# Side-chain swaps in a minibinder against a bovine C4b-binding protein Sushi domain

A phenylalanine in a loop, between a histidine and a glycine, was the most distinctive residue of this site on a Sushi domain of the Bos taurus C4b-binding protein alpha chain.

Target sequence: NGCLGLPHIPHALWERYDHQTQTEQQVYDIGFVLSYKCHFGYKPETDGPTTVTCQSNLEWSPYIECKE

The starting design, a helical minibinder of 91 residues: SRLEQLRKKLFRDLLALLDDNEAAFKRAVSDARWKEVRAYLRTDLIMVMQNHESALLEAKSESAFNRVASKARANAKSFLKDAHKILKRAN

Modelled complex:
């Protein structure tokens, strides 16, 4: 039915959305978009959106790495 | 409630970690820049705590709460350790 939990993105912090549950056990609907930021001292390796989208194959889309 | 009080105490404890490490951070940066760096670190530390908030609210026993709290404490400490290392490399 959707993506189970959150992907692991090293050195990144999930930005708050207008919903209460961002847990490892939550199932996210296909098409759901999560946004993150790189934490102190890190920046996105390439230009582009720092988001992941739950894909129809039930996997989160590739993410931009956070580099020092 | 008891779990609510434990959650509030946890968040206070995690923010206090920044204060506990202040001397080390101030040695890694100039006093003139510390005020801005501290504000940045505090904002990111709050985000670390917020990333665990839903799991803490879903905990229905002290045992479940303690497991999530342990993860939150570890992540907060890891964040501060990484931040300190980055500041030391900047001189």
């Amino acid at each position: 039915n959707g993506c189970l939990g959150l992907p692991h993105i090293p050195h990144a912090l999930w930005e708050r959305y207008d919903h209460q549950t961002q847990t490892e056990q939550q199932v996210y609907d296909i098409g759901f978009v999560l946004s993150y930021k790189c934490h102190f001292g890190y920046k996105p390796e390439t230009d582009g959106p720092t988001t992941v989208t739950c894909q129809s194959n039930l996997e989160w889309s590739p993410y931009i790495e956070c580099k020092e | 409630s008891r779990l609510e009080q434990l959650r509030k105490k946890l968040f206070r404890d995690l923010l206090a970690l920044l204060d506990d490490n202040e001397a080390a951070f101030k040695r890694a940066v100039s006093d003139a820049r510390w005020k801005e760096v501290r504000a940045y670190l505090r904002t990111d530390l709050i985000m670390v705590m917020q990333n665990h908030e839903s799991a803490l609210l879903e905990a229905k026993s002290e045992s479940a709460f303690n497991r999530v709290a342990s993860k939150a404490r570890a992540n907060a400490k890891s964040f501060l350790k990484d931040a300190h290392k980055i500041l030391k490399r900047a001189n």

All structures and binding outcomes here were computational estimates, and none was measured. Each variant was built on, and compared with, the best design up to that point, called the working design. Swaps always refer to the binder.

1. Under M47Y, the predicted affinity moved downward. The swap replaced a flexible methionine on helix 2 with a larger, stiffer aromatic side chain. Neither the start nor this variant could be placed reliably on the target, so no contacts explained the drop.

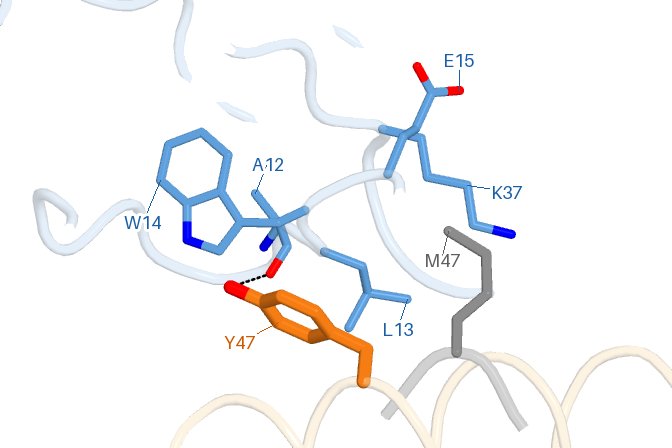
M47Y near target Leu13, Glu15 and Lys37, with the old side chain gray, the new one orange and target residues blue. The close-ups each come from a single predicted structure, whose polar contacts are dashed; the discussion ignores those that don't recur across predictions.

2. Given Y40E+D82H, the model expected diminished binding. Helix 2 traded an aromatic ring for an acid, while helix 3 traded an acid for histidine. The binding mode stayed uncertain, and neither swap could be blamed separately.

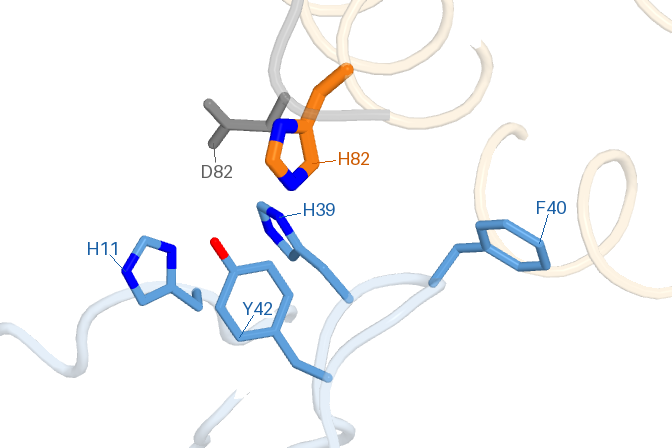
D82H with target His11, His39, Phe40 and Tyr42.

3. The D44P mutant was classified computationally as affinity-reducing. Proline lacks a backbone amide hydrogen and may have disturbed helix 2, although there was no dependable complex in which to check that.

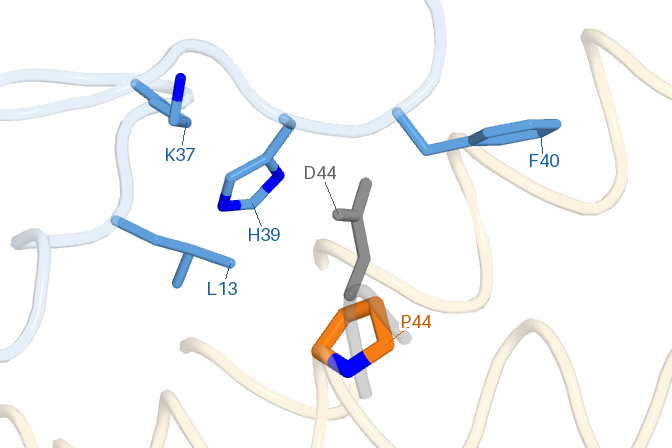
D44P with target Leu13, Lys37, His39 and Phe40.

4. For the D44T+M47L variant, the predicted affinity declined. The swaps removed a charge and put two branched side chains on helix 2. The docking was again too uncertain to supply a reason, and the start remained the working design.

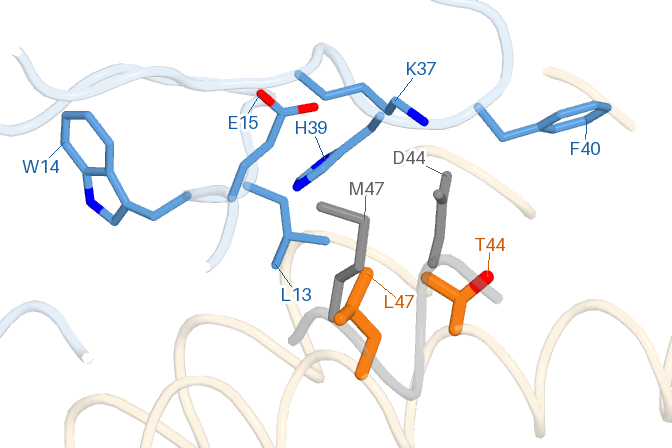
D44T+M47L with target Leu13, Glu15, Lys37 and Phe40.

5. Under F79I, the predicted affinity moved sharply upward. A well-defined complex appeared, with Ile79 on binder helix 3 resting against target Leu13, on a strand, and His39, in a loop. Both the old and new side chains were hydrophobic, so the likely difference was shape: isoleucine may have fitted where a phenyl ring held the surfaces apart. This became the working design.

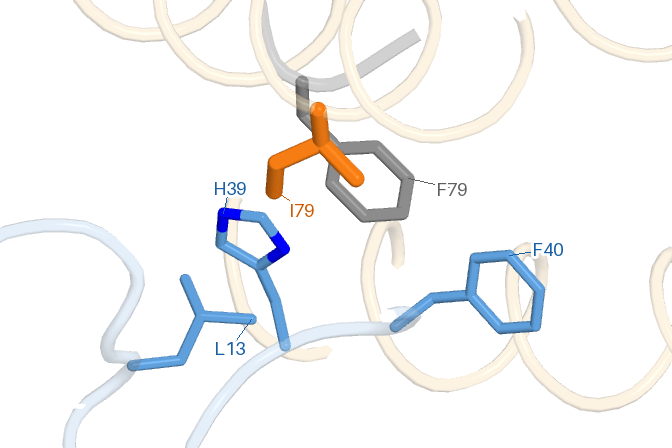
F79I with target Leu13, His39 and Phe40.

6. Given L41H+M47L+D82L, the model expected greatly diminished binding. Binder Leu41 had lain against target Phe40, binder Met47 across target Leu13, Glu15 and Lys37, and binder Asp82 against target Tyr42. The variant had no reliable placement. A polar histidine may have been a poor partner for the phenyl ring, but any of the three swaps could have contributed.

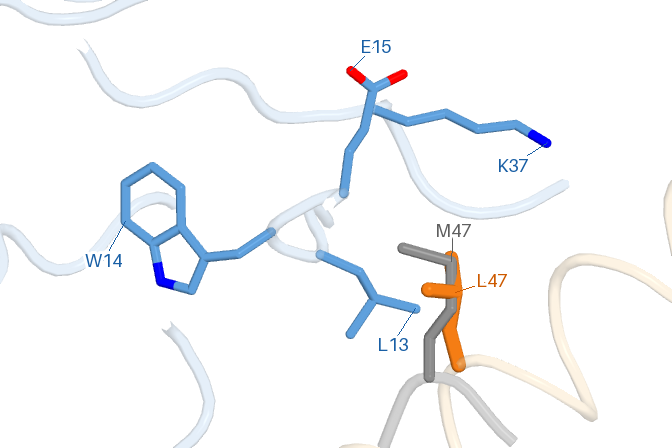
M47L with target Leu13, Trp14, Glu15 and Lys37.

7. N51S+I86M was predicted to be affinity-reducing. Binder Asn51 had hydrogen-bonded to the backbone of target Trp14, whereas the shorter serine only grazed Trp14 and Gln22. Binder Met86 kept isoleucine's contact with target Gly41 but lost Glu68. Elsewhere, binder Asp44 lost its contact with target His39 and its bond to the Phe40 backbone. New contacts from binder Asp82 to target His11 and His39 apparently did not compensate.

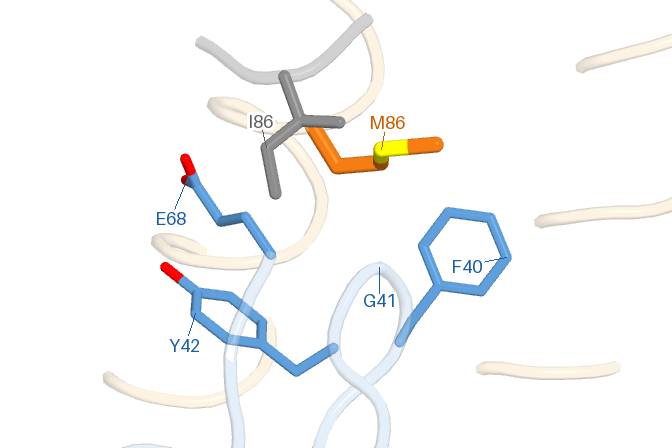
I86M with target Phe40, Gly41, Tyr42 and Glu68.

8. For the L41V+D44W+I79Y variant, the modelled affinity declined steeply. Binder Asp44 had formed a salt bridge with target Lys37 and a hydrogen bond to the Phe40 backbone, a combination tryptophan could not reproduce. Binder position 79 became aromatic again, and position 41 was shortened beside target Phe40. Each was a plausible reason why the complex lost its definition.

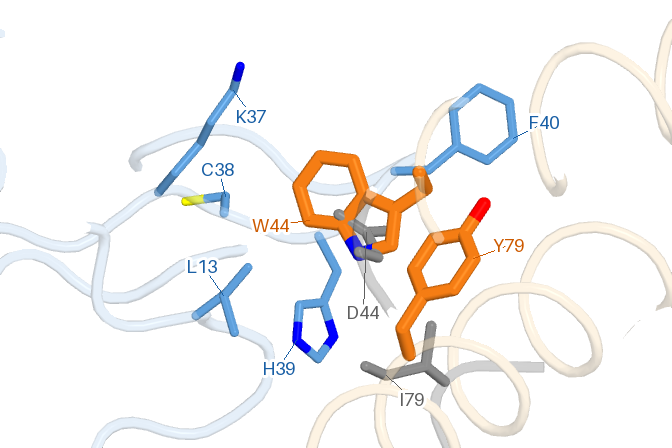
D44W+I79Y with target Leu13, Lys37, His39 and Phe40.

9. Under N51L+D82L, the computed affinity moved far downward, and no trustworthy binding mode remained. Leucine was close in size to both original residues but lacked their polar groups. At binder position 51 that ruled out the side-chain bond to the target Trp14 backbone, a probable cost that could not be separated from the change beside target Tyr42.

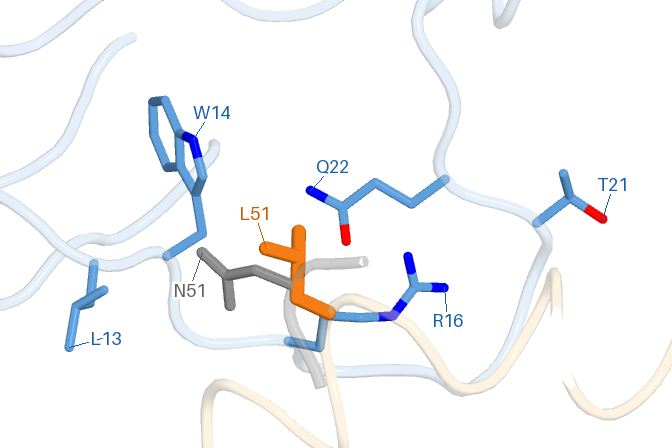
N51L with target Leu13, Trp14, Arg16 and Gln22.

10. Given D44Q+N51E+A83Y, the model expected much weaker binding and could no longer settle on a placement. Binder Gln44 lacked the charge that had paired with target Lys37, and binder Glu51 put a longer, charged group where an amide had met the target Trp14 backbone. Binder Ala83 had sat against target Phe40, possibly leaving no room for tyrosine.

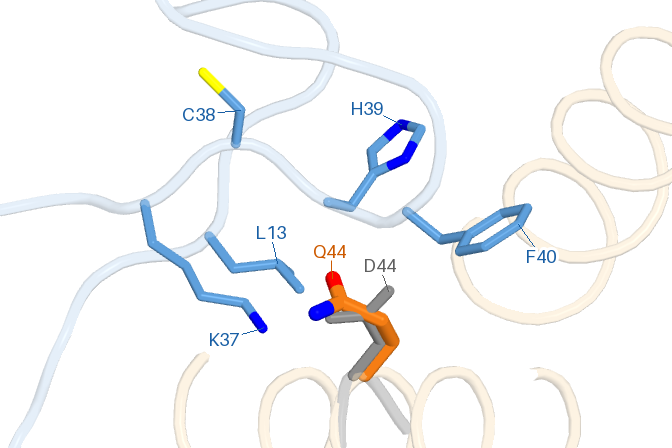
D44Q laid onto the earlier design's pose, with target Leu13, Lys37, His39 and Phe40.

11. Y40E+V48W was classified by the model as strongly affinity-reducing. Binder position 40 still met target Phe40, and binder position 48 still met target Leu13, although binder Asp82 lost contact with target Tyr42. Those contacts hardly explained so large a drop. Crowding by the bulky tryptophan was one possibility, but that swap was not tested alone.

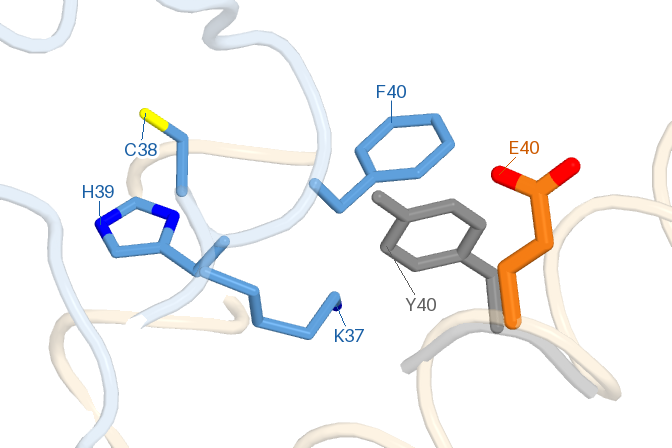
Y40E with target Lys37, Cys38, His39 and Phe40.

12. For the Q50S+N75V+I79T variant, the predicted affinity declined severely, and the docking became uncertain. Binder Gln50 and Asn75 had only brushed target Thr21 and Leu13, respectively, whereas binder Ile79 had sat firmly against target Leu13 and His39. That made the smaller, more polar threonine the main suspect, suggesting that position 79 needed some hydrophobic bulk short of an aromatic ring.

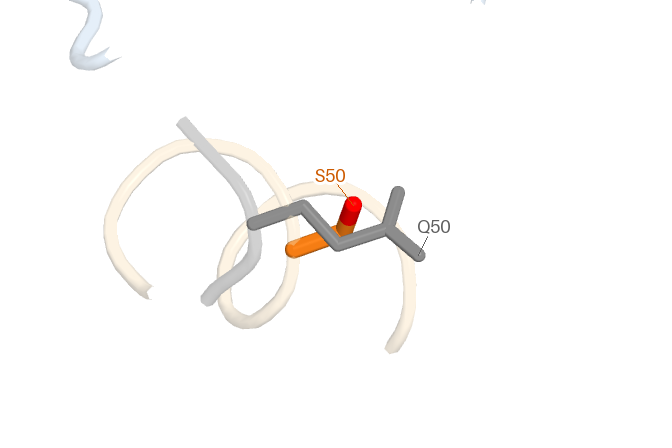
Q50S, with no target residue near enough to be drawn.

13. Under V37M+K85R, the predicted affinity moved upward. Binder Lys85 on helix 3 had made no lasting contact, but arginine formed a hydrogen bond to target Tyr42 and a salt bridge with Glu68, as its broad guanidinium group is suited to do. Binder Met37 met target Phe40 just as valine had. Binder Tyr40 gained contacts with target His39 and the Cys38 backbone, while binder Leu87 left target Phe40. Arginine looked the likelier contributor, though it was not isolated, and both swaps were carried forward.

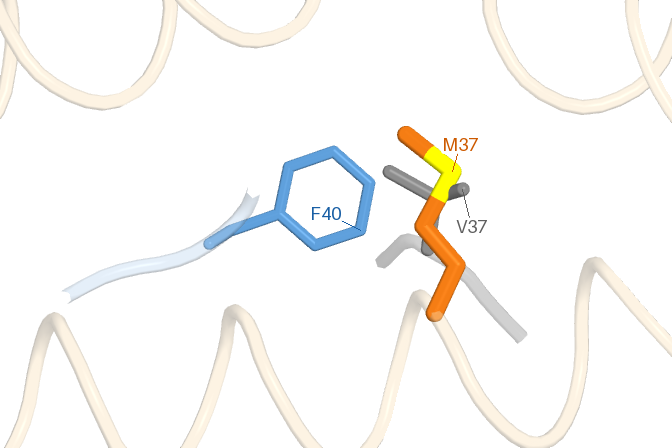
V37M with target Phe40.

14. Given S54G+A55N, the model expected improved binding. Binder Ala55 on helix 2 had scarcely reached target Thr23, whereas asparagine lay against Glu24 and hydrogen-bonded to its backbone. Binder Gly54 made lighter contact with target Thr21 and Thr23 than serine had, and binder Glu58 now met Thr23. Removing the serine side chain may have let this target loop settle closer to the asparagine. The pair joined the working design.

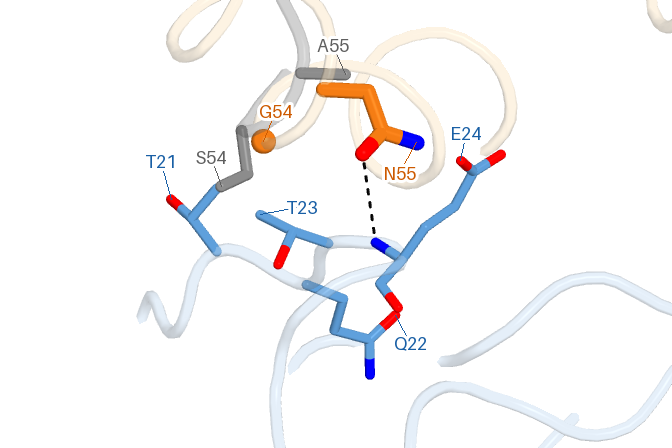
S54G+A55N with target Thr21, Gln22, Thr23 and Glu24.

15. N55D+R73E was predicted to be roughly affinity-neutral. Binder Asp55 kept the backbone bond to target Glu24 and added contact with Thr23, but brought its negative charge close to that of Glu24, so gain and repulsion may have cancelled. Binder position 73 on helix 3 had no persistent contact in either form. Neither swap was kept.

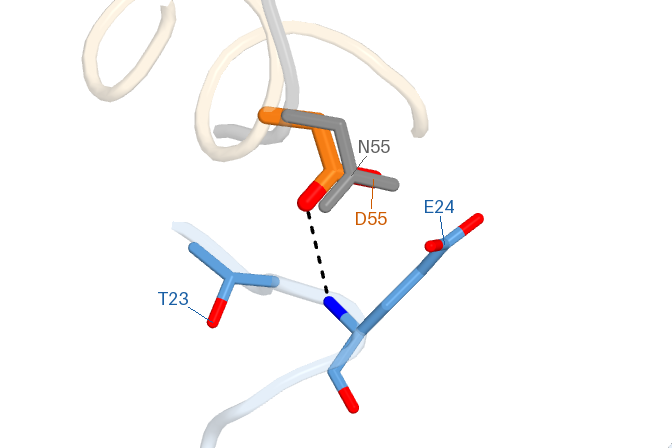
N55D with target Thr23 and Glu24.

16. For the M37V+Y40E+N75L variant, the modelled affinity improved. Binder Val37 and Glu40 both stayed against target Phe40, and binder Leu87 returned to it. Binder Leu75 lightly touched target Leu13, as asparagine had, and also His39, perhaps giving a more hydrophobic rim. However, the tyrosine's bond to the target Cys38 backbone disappeared, as did contacts from binder positions 40, 44 and 82 to target His39, so the contacts explained the gain only partly. All three swaps were kept, and the tolerance of Y40E here pointed further toward V48W as the problem in variant 11.

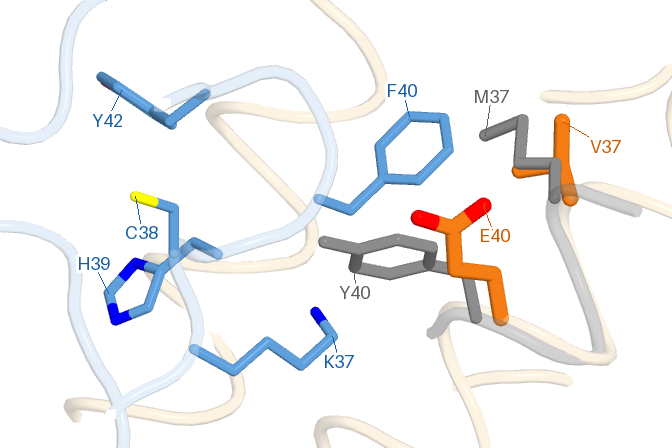
M37V+Y40E with target Cys38, His39, Phe40 and Tyr42.

17. Under D44V+Q50R, the predicted affinity moved downward. Binder Val44 gave up the salt bridge to target Lys37 and the bond to the Phe40 backbone, keeping only a faint contact with Leu13. Binder Arg50 lay against target Arg16 as glutamine had, but now set two positive charges together. Both changes looked unfavorable, despite a new contact between binder Asn51 and target Leu13, and neither was kept.

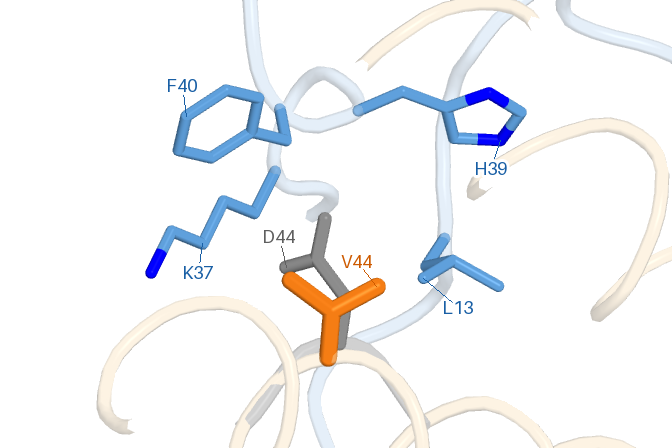
D44V with target Leu13, Lys37, His39 and Phe40.

The best design overall was variant 16, which differed from the start by Y40E+S54G+A55N+N75L+F79I+K85R. It had a confidently modelled interface and was predicted to bind far better than the start.

Final sequence: SRLEQLRKKLFRDLLALLDDNEAAFKRAVSDARWKEVRAELRTDLIMVMQNHEGNLLEAKSESAFNRVASKARALAKSILKDAHRILKRAN

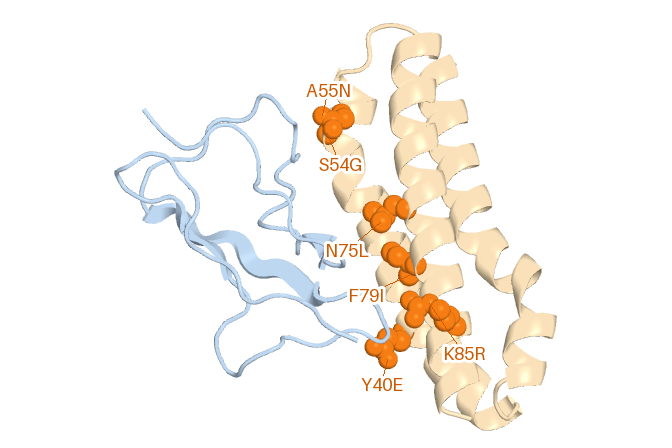
The whole final complex, with the target pale blue, the binder pale orange and side chains that differ from the start as orange spheres.

The predictions favored a binder that surrounded target Phe40 from two helices, using Val37, Glu40, Leu41, Ala83 and Leu87, and covered target Leu13 with Met47 and Val48. The clearest preference, isolated by a single swap, was for a medium-sized aliphatic residue at binder position 79, with isoleucine beside target His39.

Around that core, they favored matched polar groups. An acid at binder position 44 engaged target Lys37 and the Phe40 backbone, while asparagines at binder positions 51 and 55 bonded to the backbones of target Trp14 and Glu24, with aspartate also tolerated at 55. Binder Glu53 and Arg85 paired with target Arg16 and Glu68, respectively, and binder Asp82 and Ile86 lay against target Tyr42.

The predictions disfavored variants with an aromatic or small polar residue at binder position 79, bulky rings at 47, 48 or 83, a positive charge facing target Arg16, or any tested replacement of binder Leu41, Asp44, Met47, Asn51, Asp82 or Ile86. Most of those swaps came in combination, so the evidence against each one alone was less certain.